# Editing a minibinder against a thioesterase domain

The binder covered an exposed strand of the target, a neighbouring helix and loops, and a largely hydrophobic patch bordered by arginines. The target was a thioesterase domain-containing protein from unclassified Betaproteobacteria, possibly a single domain of it.

Target sequence: MNCGGRAEIAFSTTIRVYFQDTDAGEVVYHGAYLNFFERARTEWLRHLGFEQPQLMRRFGVMFIVRSLEVKYMRPARLDDLVDVSVEVSRMGRAQVTLAQEVRNKNESLVRANVNLACVSTGEFRPQPLPEEIGAAFSGTAGTTTNKRNAKQ

Starting minibinder, 71 residues: HDFVAEVLRRYPGYGVIVRPNAYSNPIFDRMVDKLDGGDDEEDDEDARNYDPLDYNPSVEIEVFPNPEALQ

Backbone model:
């Protein structure tokens, strides 16, 4: 039987808010959060074993942002140390939706839903996720029954 | 200078939702949907008519009450 319901810690990376991210040293510009989200996605892919130049060389694919929704609830401020998370919320054969969040300690500041489409590098045509990548996105440890069947 | 930043700074009881539609290409969307449904046909009408430059970017912006942020 599945061990469903076990909580998992979503991937996150820590970013220091710099003066350049802010409007005159006060609150962060809305566009800077998009950069924080993109950097977190890059580090998430790296954590899974997929550096972006390698994706293009090994698989002939890249990801493009197909759609994006950002909910700005509270501002980050100069010199904040924020955590930016990445979690797979939905998968298709040729796309993935990521839920991302900027937190300052226990306070949720900004949330995003990011839909990425997998495309060929040369023609930008939609194509299925390479099997290795799809497995990594869906089979991240501890989210399925695989943990119960593991052989040490 | 930044509308979202100004709302959050000056009006903390409000938040903003932004939806950039950076790549709105109907043929692309149909091709993605077909792949998700298991149809790998590479030589269909959409594949032949697809133009990656045929898109219309847009953005939607919505301000919403956020009283929880006042605490």
């Amino acid at each position: 039987m599945n061990c469903g319901g076990r909580a998992e810690i979503a991937f996150s990376t820590t970013i220091r808010v710099y003066f350049q991210d802010t409007d005159a040293g006060e609150v962060v510009y809305h566009g800077a959060y998009l950069n924080f989200f993109e950097r977190a996605r890059t580090e998430w892919l790296r954590h899974l074993g997929f550096e972006q130049p390698q994706l293009m060389r090994r698989f002939g694919v890249m990801f493009i942002v197909r759609s994006l929704e950002v909910k700005y609830m509270r501002p980050a401020r100069l010199d904040d140390l924020v955590d930016v998370s990445v979690e797979v919320s939905r998968m298709g054969r040729a796309q993935v939706t990521l839920a991302q969040e900027v937190r300052n300690k226990n306070e949720s500041l900004v949330r995003a839903n990011v839909n990425l489409a997998c495309v060929s590098t040369g023609e930008f045509r939609p194509q299925p996720l390479p099997e290795e990548i799809g497995a990594a996105f869906s089979g991240t440890a501890g989210t399925t029954t695989n943990k119960r069947n593991a052989k040490q | 200078h930044d509308f979202v930043a100004e709302v959050l700074r000056r009006y903390p009881g409000y938040g903003v939702i932004v939806r950039p539609n950076a790549y709105s290409n109907p043929i692309f969307d149909r091709m993605v949907d077909k792949l998700d449904g298991g149809d790998d046909e590479e030589d269909d009408e959409d594949a032949r008519n697809y133009d990656p430059l045929d898109y219309n970017p847009s953005v939607e912006i919505e301000v919403f009450p956020n009283p929880e942020a006042l605490q």

All structures and binding effects here were predicted by computation, and none was measured at the bench. Each step edited the template, meaning the best design so far, and was compared with it. Edited residues always belong to the binder, and the partners they touched belong to the target.

## 1. V4Y

V4, in the binder's first helix, rested against target H30 and Y72. With tyrosine there, predicted affinity was far lower, and the template stayed. Y4 kept H30 but lost Y72, suggesting that the ring was too bulky to sit where valine had.

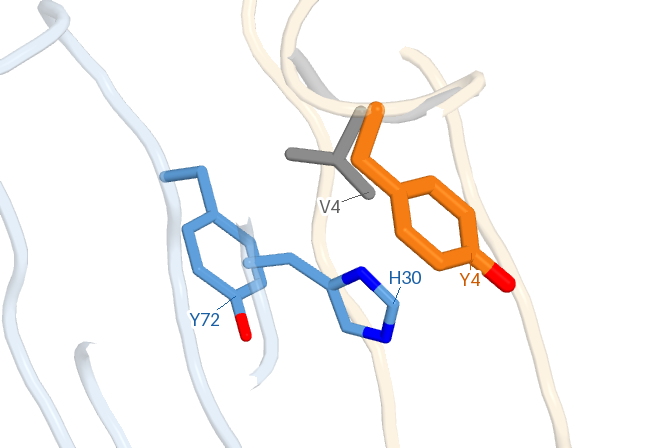
V4Y near target H30 and Y72, with the old side chain gray, the new one orange and target residues blue. Throughout, dashed lines are the polar contacts of just the one model drawn; the discussion ignores those that don't recur across predictions.

## 2. V4I, V32N, Y50I

V4 touched H30 and Y72, while V32 in the second helix met R66, Q95 and P126. Loop residue Y50 lay against F124 and R125 and hydrogen-bonded to the F124 backbone. The variant underperformed badly in silico and was dropped. I4 kept its partners, but N32 retained only Q95 and I50 had no stable contact. Either lost grip could have been responsible.

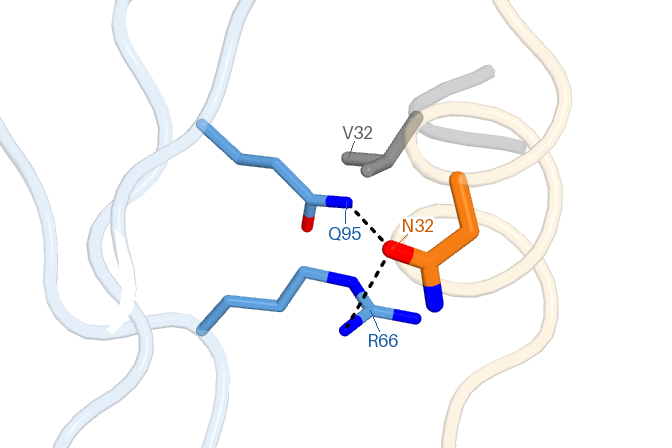
V32N near target R66 and Q95, with the old binder laid onto the new pose.

## 3. A22L, L35S

Loop residue A22 had no lasting contact. L35, in the second helix, touched A94, P126, Q127 and P128, and its backbone hydrogen-bonded to R93. By the model, this design was more likely to bind, and it became the template. L22 reached V65, and backbone hydrogen bonds formed from binder P20 to target L68 and from binder L22 and Y23 to target R66. This longer strand pairing probably outweighed the contacts given up by S35, which only grazed the target.

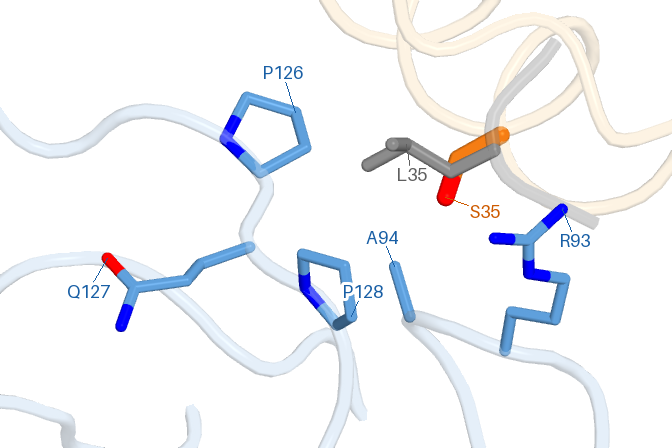
L35S beside target R93, A94 and P126 to P128.

## 4. F64W

F64, on the binder's second strand, leaned on target K71. Predicted affinity fell, so the edit was discarded. W64 held no stable contact, and binder N66 and A69 let go of target M73 and R74. The larger ring may have displaced this stretch of the binder.

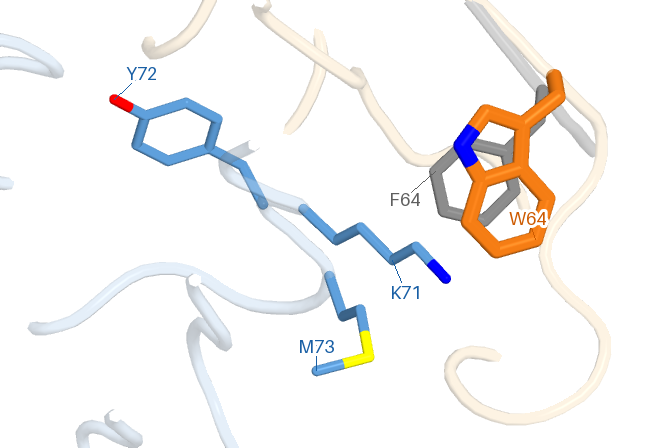
F64W near target K71, Y72 and M73.

## 5. I17V, R19N

On the first strand, I17 touched E69 and K71, and R19 formed a salt bridge with E69. The pair performed about the same in silico and was not kept. V17 touched only K71, and N19 met E69 without the charge pairing. The salt bridge appeared dispensable, although new contacts from binder L22 and F28 may have compensated.

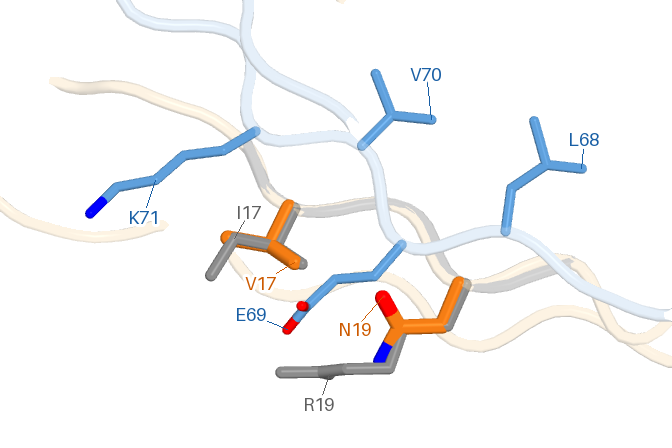
I17V and R19N opposite target L68 to K71.

## 6. D2Q, Y14E, G15A

D2, in the opening loop, touched Y29 and H30 and hydrogen-bonded to H30, including its backbone. On the first strand, Y14 and G15 only brushed M73 and Y72, respectively. The model made this variant much less likely to bind, and it was set aside. A15 gained M73 and E14 still skimmed it, but Q2 lost its hold, as did binder N66 and E68. Losing the aspartate's hydrogen bonds was a plausible cause, though not an isolated one.

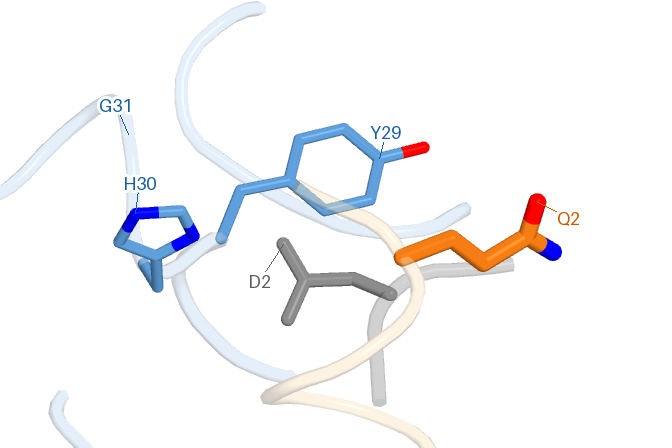
D2Q near target Y29, H30 and G31.

## 7. D2N, F28W

D2 was anchored at Y29 and H30, and F28 in the second helix lay against R66, A117, V119 and P126. Predicted affinity dropped sharply, leaving the template in place. N2 kept both neighbours but lost the hydrogen bond to the H30 backbone, while W28 traded R66 for I64. The missing charge, the bigger ring or both may have mattered.

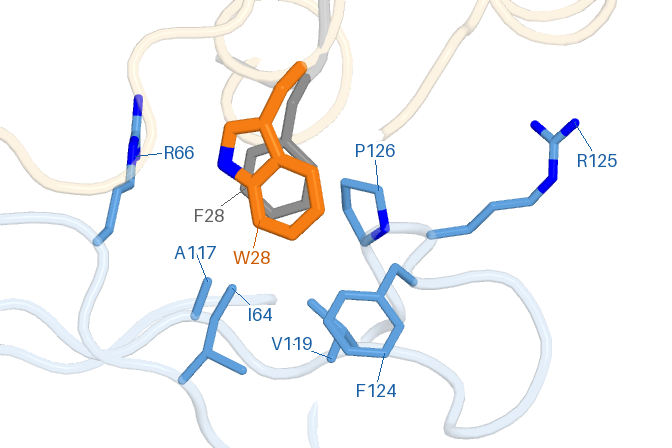
F28W among target I64, R66, A117, V119 and F124 to P126.

## 8. L22T

L22 touched V65 and paired its backbone with R66. Threonine underperformed in silico and was not adopted. It scarcely reached V65, and the backbone bonds from binder positions 20, 22 and 23 disappeared. A hydrophobic contact here seemed to hold the strand pairing together.

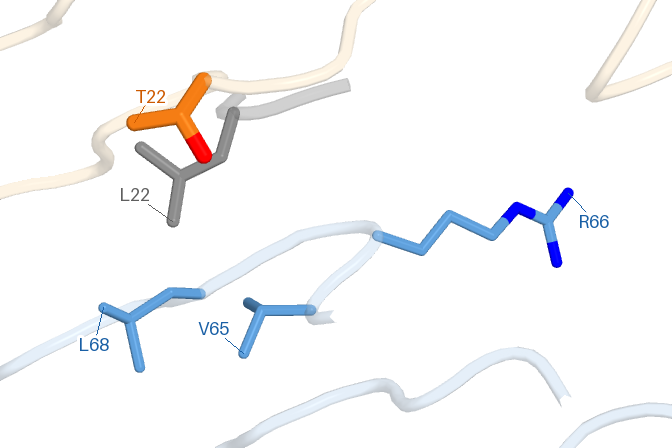
L22T near target V65, R66 and L68.

## 9. D29E, V32M, S35D

In the second helix, D29 formed a salt bridge with R66, V32 touched R66, Q95 and P126, and S35 skimmed R93, A94 and P128. The result was less likely to bind, by the model, and was dropped. E29 kept the bridge, M32 added A94 and A117, and D35 only brushed R93. Binder L22 and Y23 lost their backbone bonds to R66, perhaps because the altered helix shifted the preceding loop.

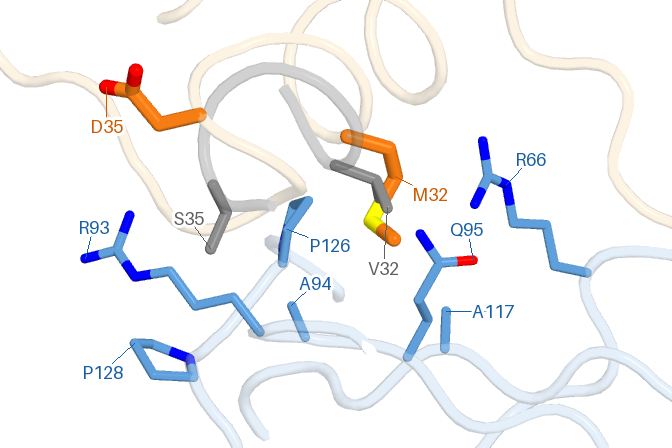
V32M and S35D near target R66, R93 to Q95, A117, P126 and P128.

## 10. S35L

S35 had only glancing contact with R93, A94 and P128. Restoring leucine raised predicted affinity, and this design became the template. L35 regained A94, P126 to P128 and the backbone bond to R93, probably because its nonpolar bulk suited the proline-rich surface. The gain in step 3 could therefore be assigned to A22L.

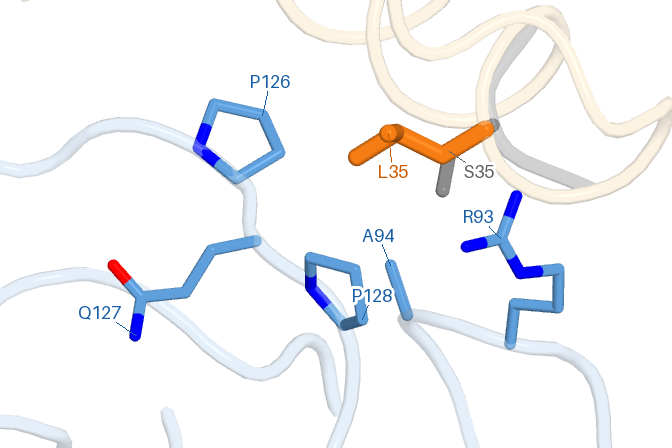
S35L beside target R93, A94 and P126 to P128.

## 11. P20E, L22V, G37A

P20, on the first strand, touched L68 and paired with its backbone. L22 met V65 and L68 and paired with R66, while G37 in the second helix had no lasting contact. The trio outperformed the template in silico and replaced it. E20 and V22 preserved the pairing, though V22 lost L68, and A37 stayed clear of the target. Elsewhere, binder F28 reached target F124, and binder E42 formed a salt bridge with target R125. Freeing the strand from proline or steadying the helix with alanine may have helped, but no edit was isolated.

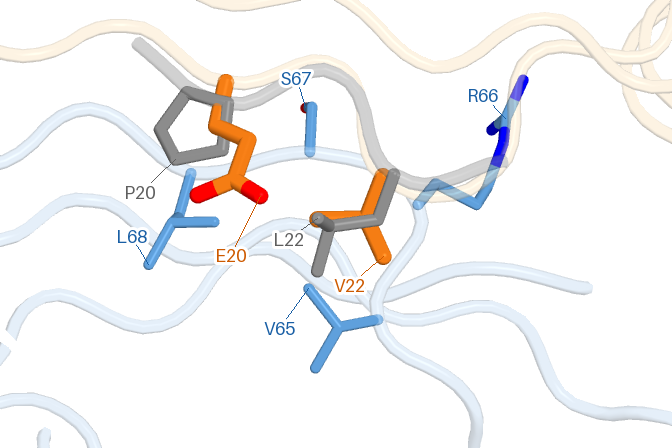
L22V and P20E along target V65 to L68.

## 12. D2T, V22Y, D36P

D2 held Y29 and H30, and V22 touched V65 and paired with R66. D36, in the second helix, touched G92 and hydrogen-bonded to Q95 and the backbones of R93 and A94. Predicted affinity was much lower, and none of the edits was kept. Y22 spread across V65, R66 and L68, but T2 only grazed target D23 and P36 touched only R93. Both aspartates' hydrogen bonds were gone, a likely cost, and proline may also have distorted the helix.

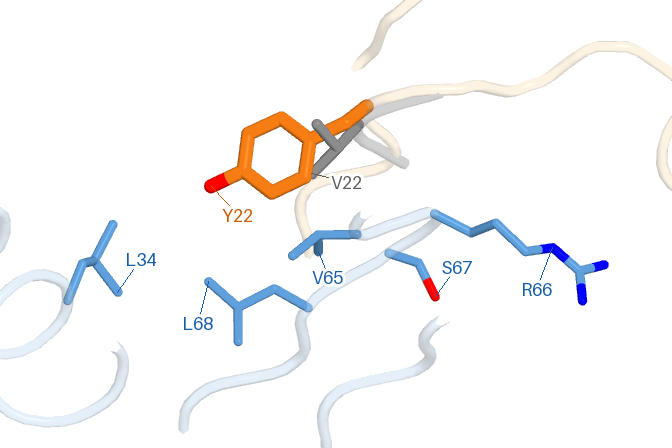
V22Y near target L34 and V65 to L68.

## 13. D2E, V4L, I17P

D2 gripped Y29 and H30, V4 sat against H30 and Y72, and I17 lay across E69 and K71. This combination fell far short of the template in silico and was discarded. L4 kept its partners, but E2 lost stable contact despite its charge, hinting that side-chain length mattered. P17 only skimmed V70 and K71, and proline may have disturbed the strand.

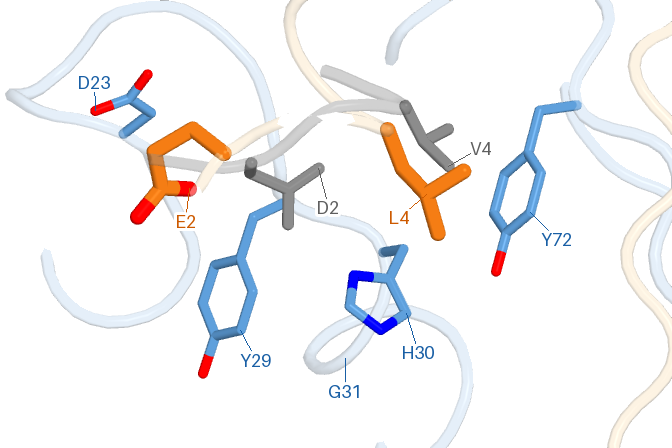
D2E and V4L near target D23, Y29 to G31 and Y72.

## 14. I17M, E20D, Y50V

I17 touched E69 and K71, E20 touched and paired with L68, and Y50 met R125 and hydrogen-bonded to the F124 backbone. The model rated the variant less likely to bind, so the template stood. M17 kept both partners, D20 retained only the backbone bond, and V50 merely brushed R125. As in step 2, removing the tyrosine may have loosened this loop, although other edits again accompanied it.

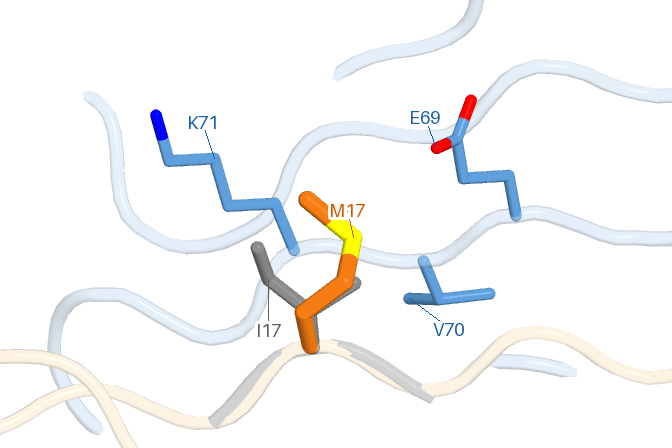
I17M opposite target E69, V70 and K71.

## 15. A5Y, F28M

A5, in the first helix, grazed V27 and V28. F28 nestled among I64, R66, A117, V119, F124 and P126. Predicted affinity went down, and the pair was dropped. Y5 gained target D23 and V27, but M28 held only I64 and P126. The flexible chain probably covered the patch less well than a flat ring.

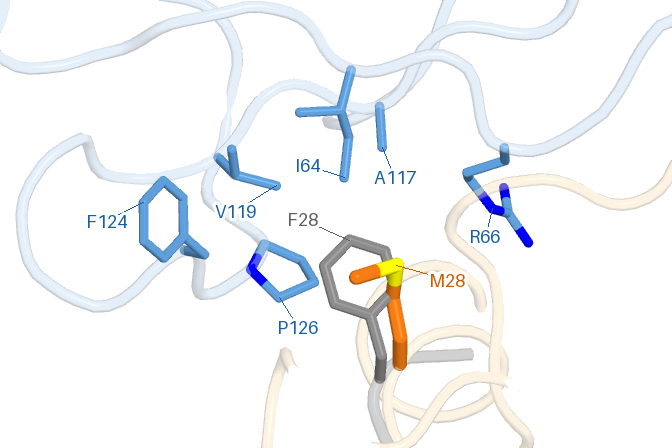
F28M among target I64, R66, A117, V119, F124 and P126.

## 16. E20I, F28V, A37G

E20 touched and paired with L68, F28 covered the patch around A117 and V119, and A37 had no lasting contact. These edits underperformed in silico and were not carried forward. I20 kept its contacts and G37 made none, while V28 reached only P126. Valine was probably too small, though glycine may also have weakened the helix.

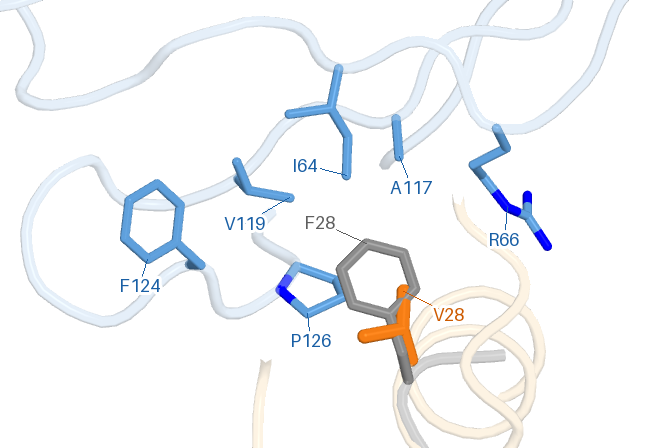
F28V among target I64, R66, A117, V119, F124 and P126.

## The final design

The best design was the template from step 11, which differed from the start by P20E, A22V and G37A. Its interface was modelled with confidence, and it was predicted to be far more likely to bind than the starting design.

Final sequence: HDFVAEVLRRYPGYGVIVRENVYSNPIFDRMVDKLDAGDDEEDDEDARNYDPLDYNPSVEIEVFPNPEALQ

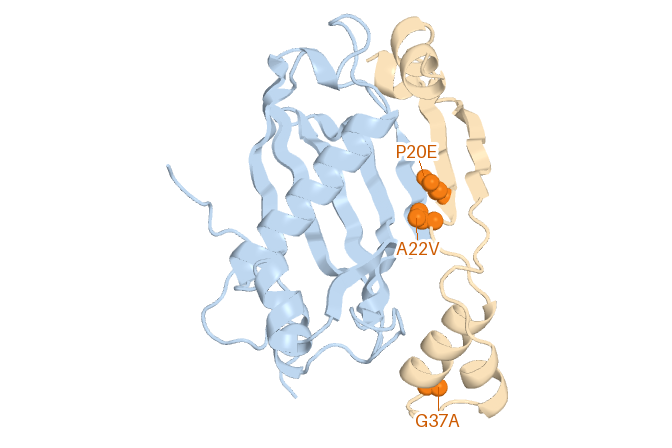
The final complex, with the target pale blue, the binder pale orange and side chains that differ from the start as orange spheres.

## What this target wants

The predictions favored continuous backbone pairing along target R66 to Y72, supplied by binder positions 16, 18, 20, 22 and 23. A hydrophobic residue at binder position 22, leucine or valine, supported it by meeting target V65. In the second helix, they favored F28 on the patch around target A117 and V119, V32 beside target P126, and L35 against target P126 to P128. At the other end, they favored compact V4 beside target H30 and Y72, and F64 on target K71.

The favored polar anchors were binder D2 at target H30, D36 at target R93 to Q95, and Y50 at the target F124 backbone. The evidence for these, and for F28 and V32, came only from combined edits.

Single edits argued for avoiding tyrosine at binder position 4, threonine at 22, serine at 35 and tryptophan at 64. Proline at 17 or 36 was also suspect. Added side-chain contacts did not rescue predicted affinity when an anchor or the strand pairing was lost.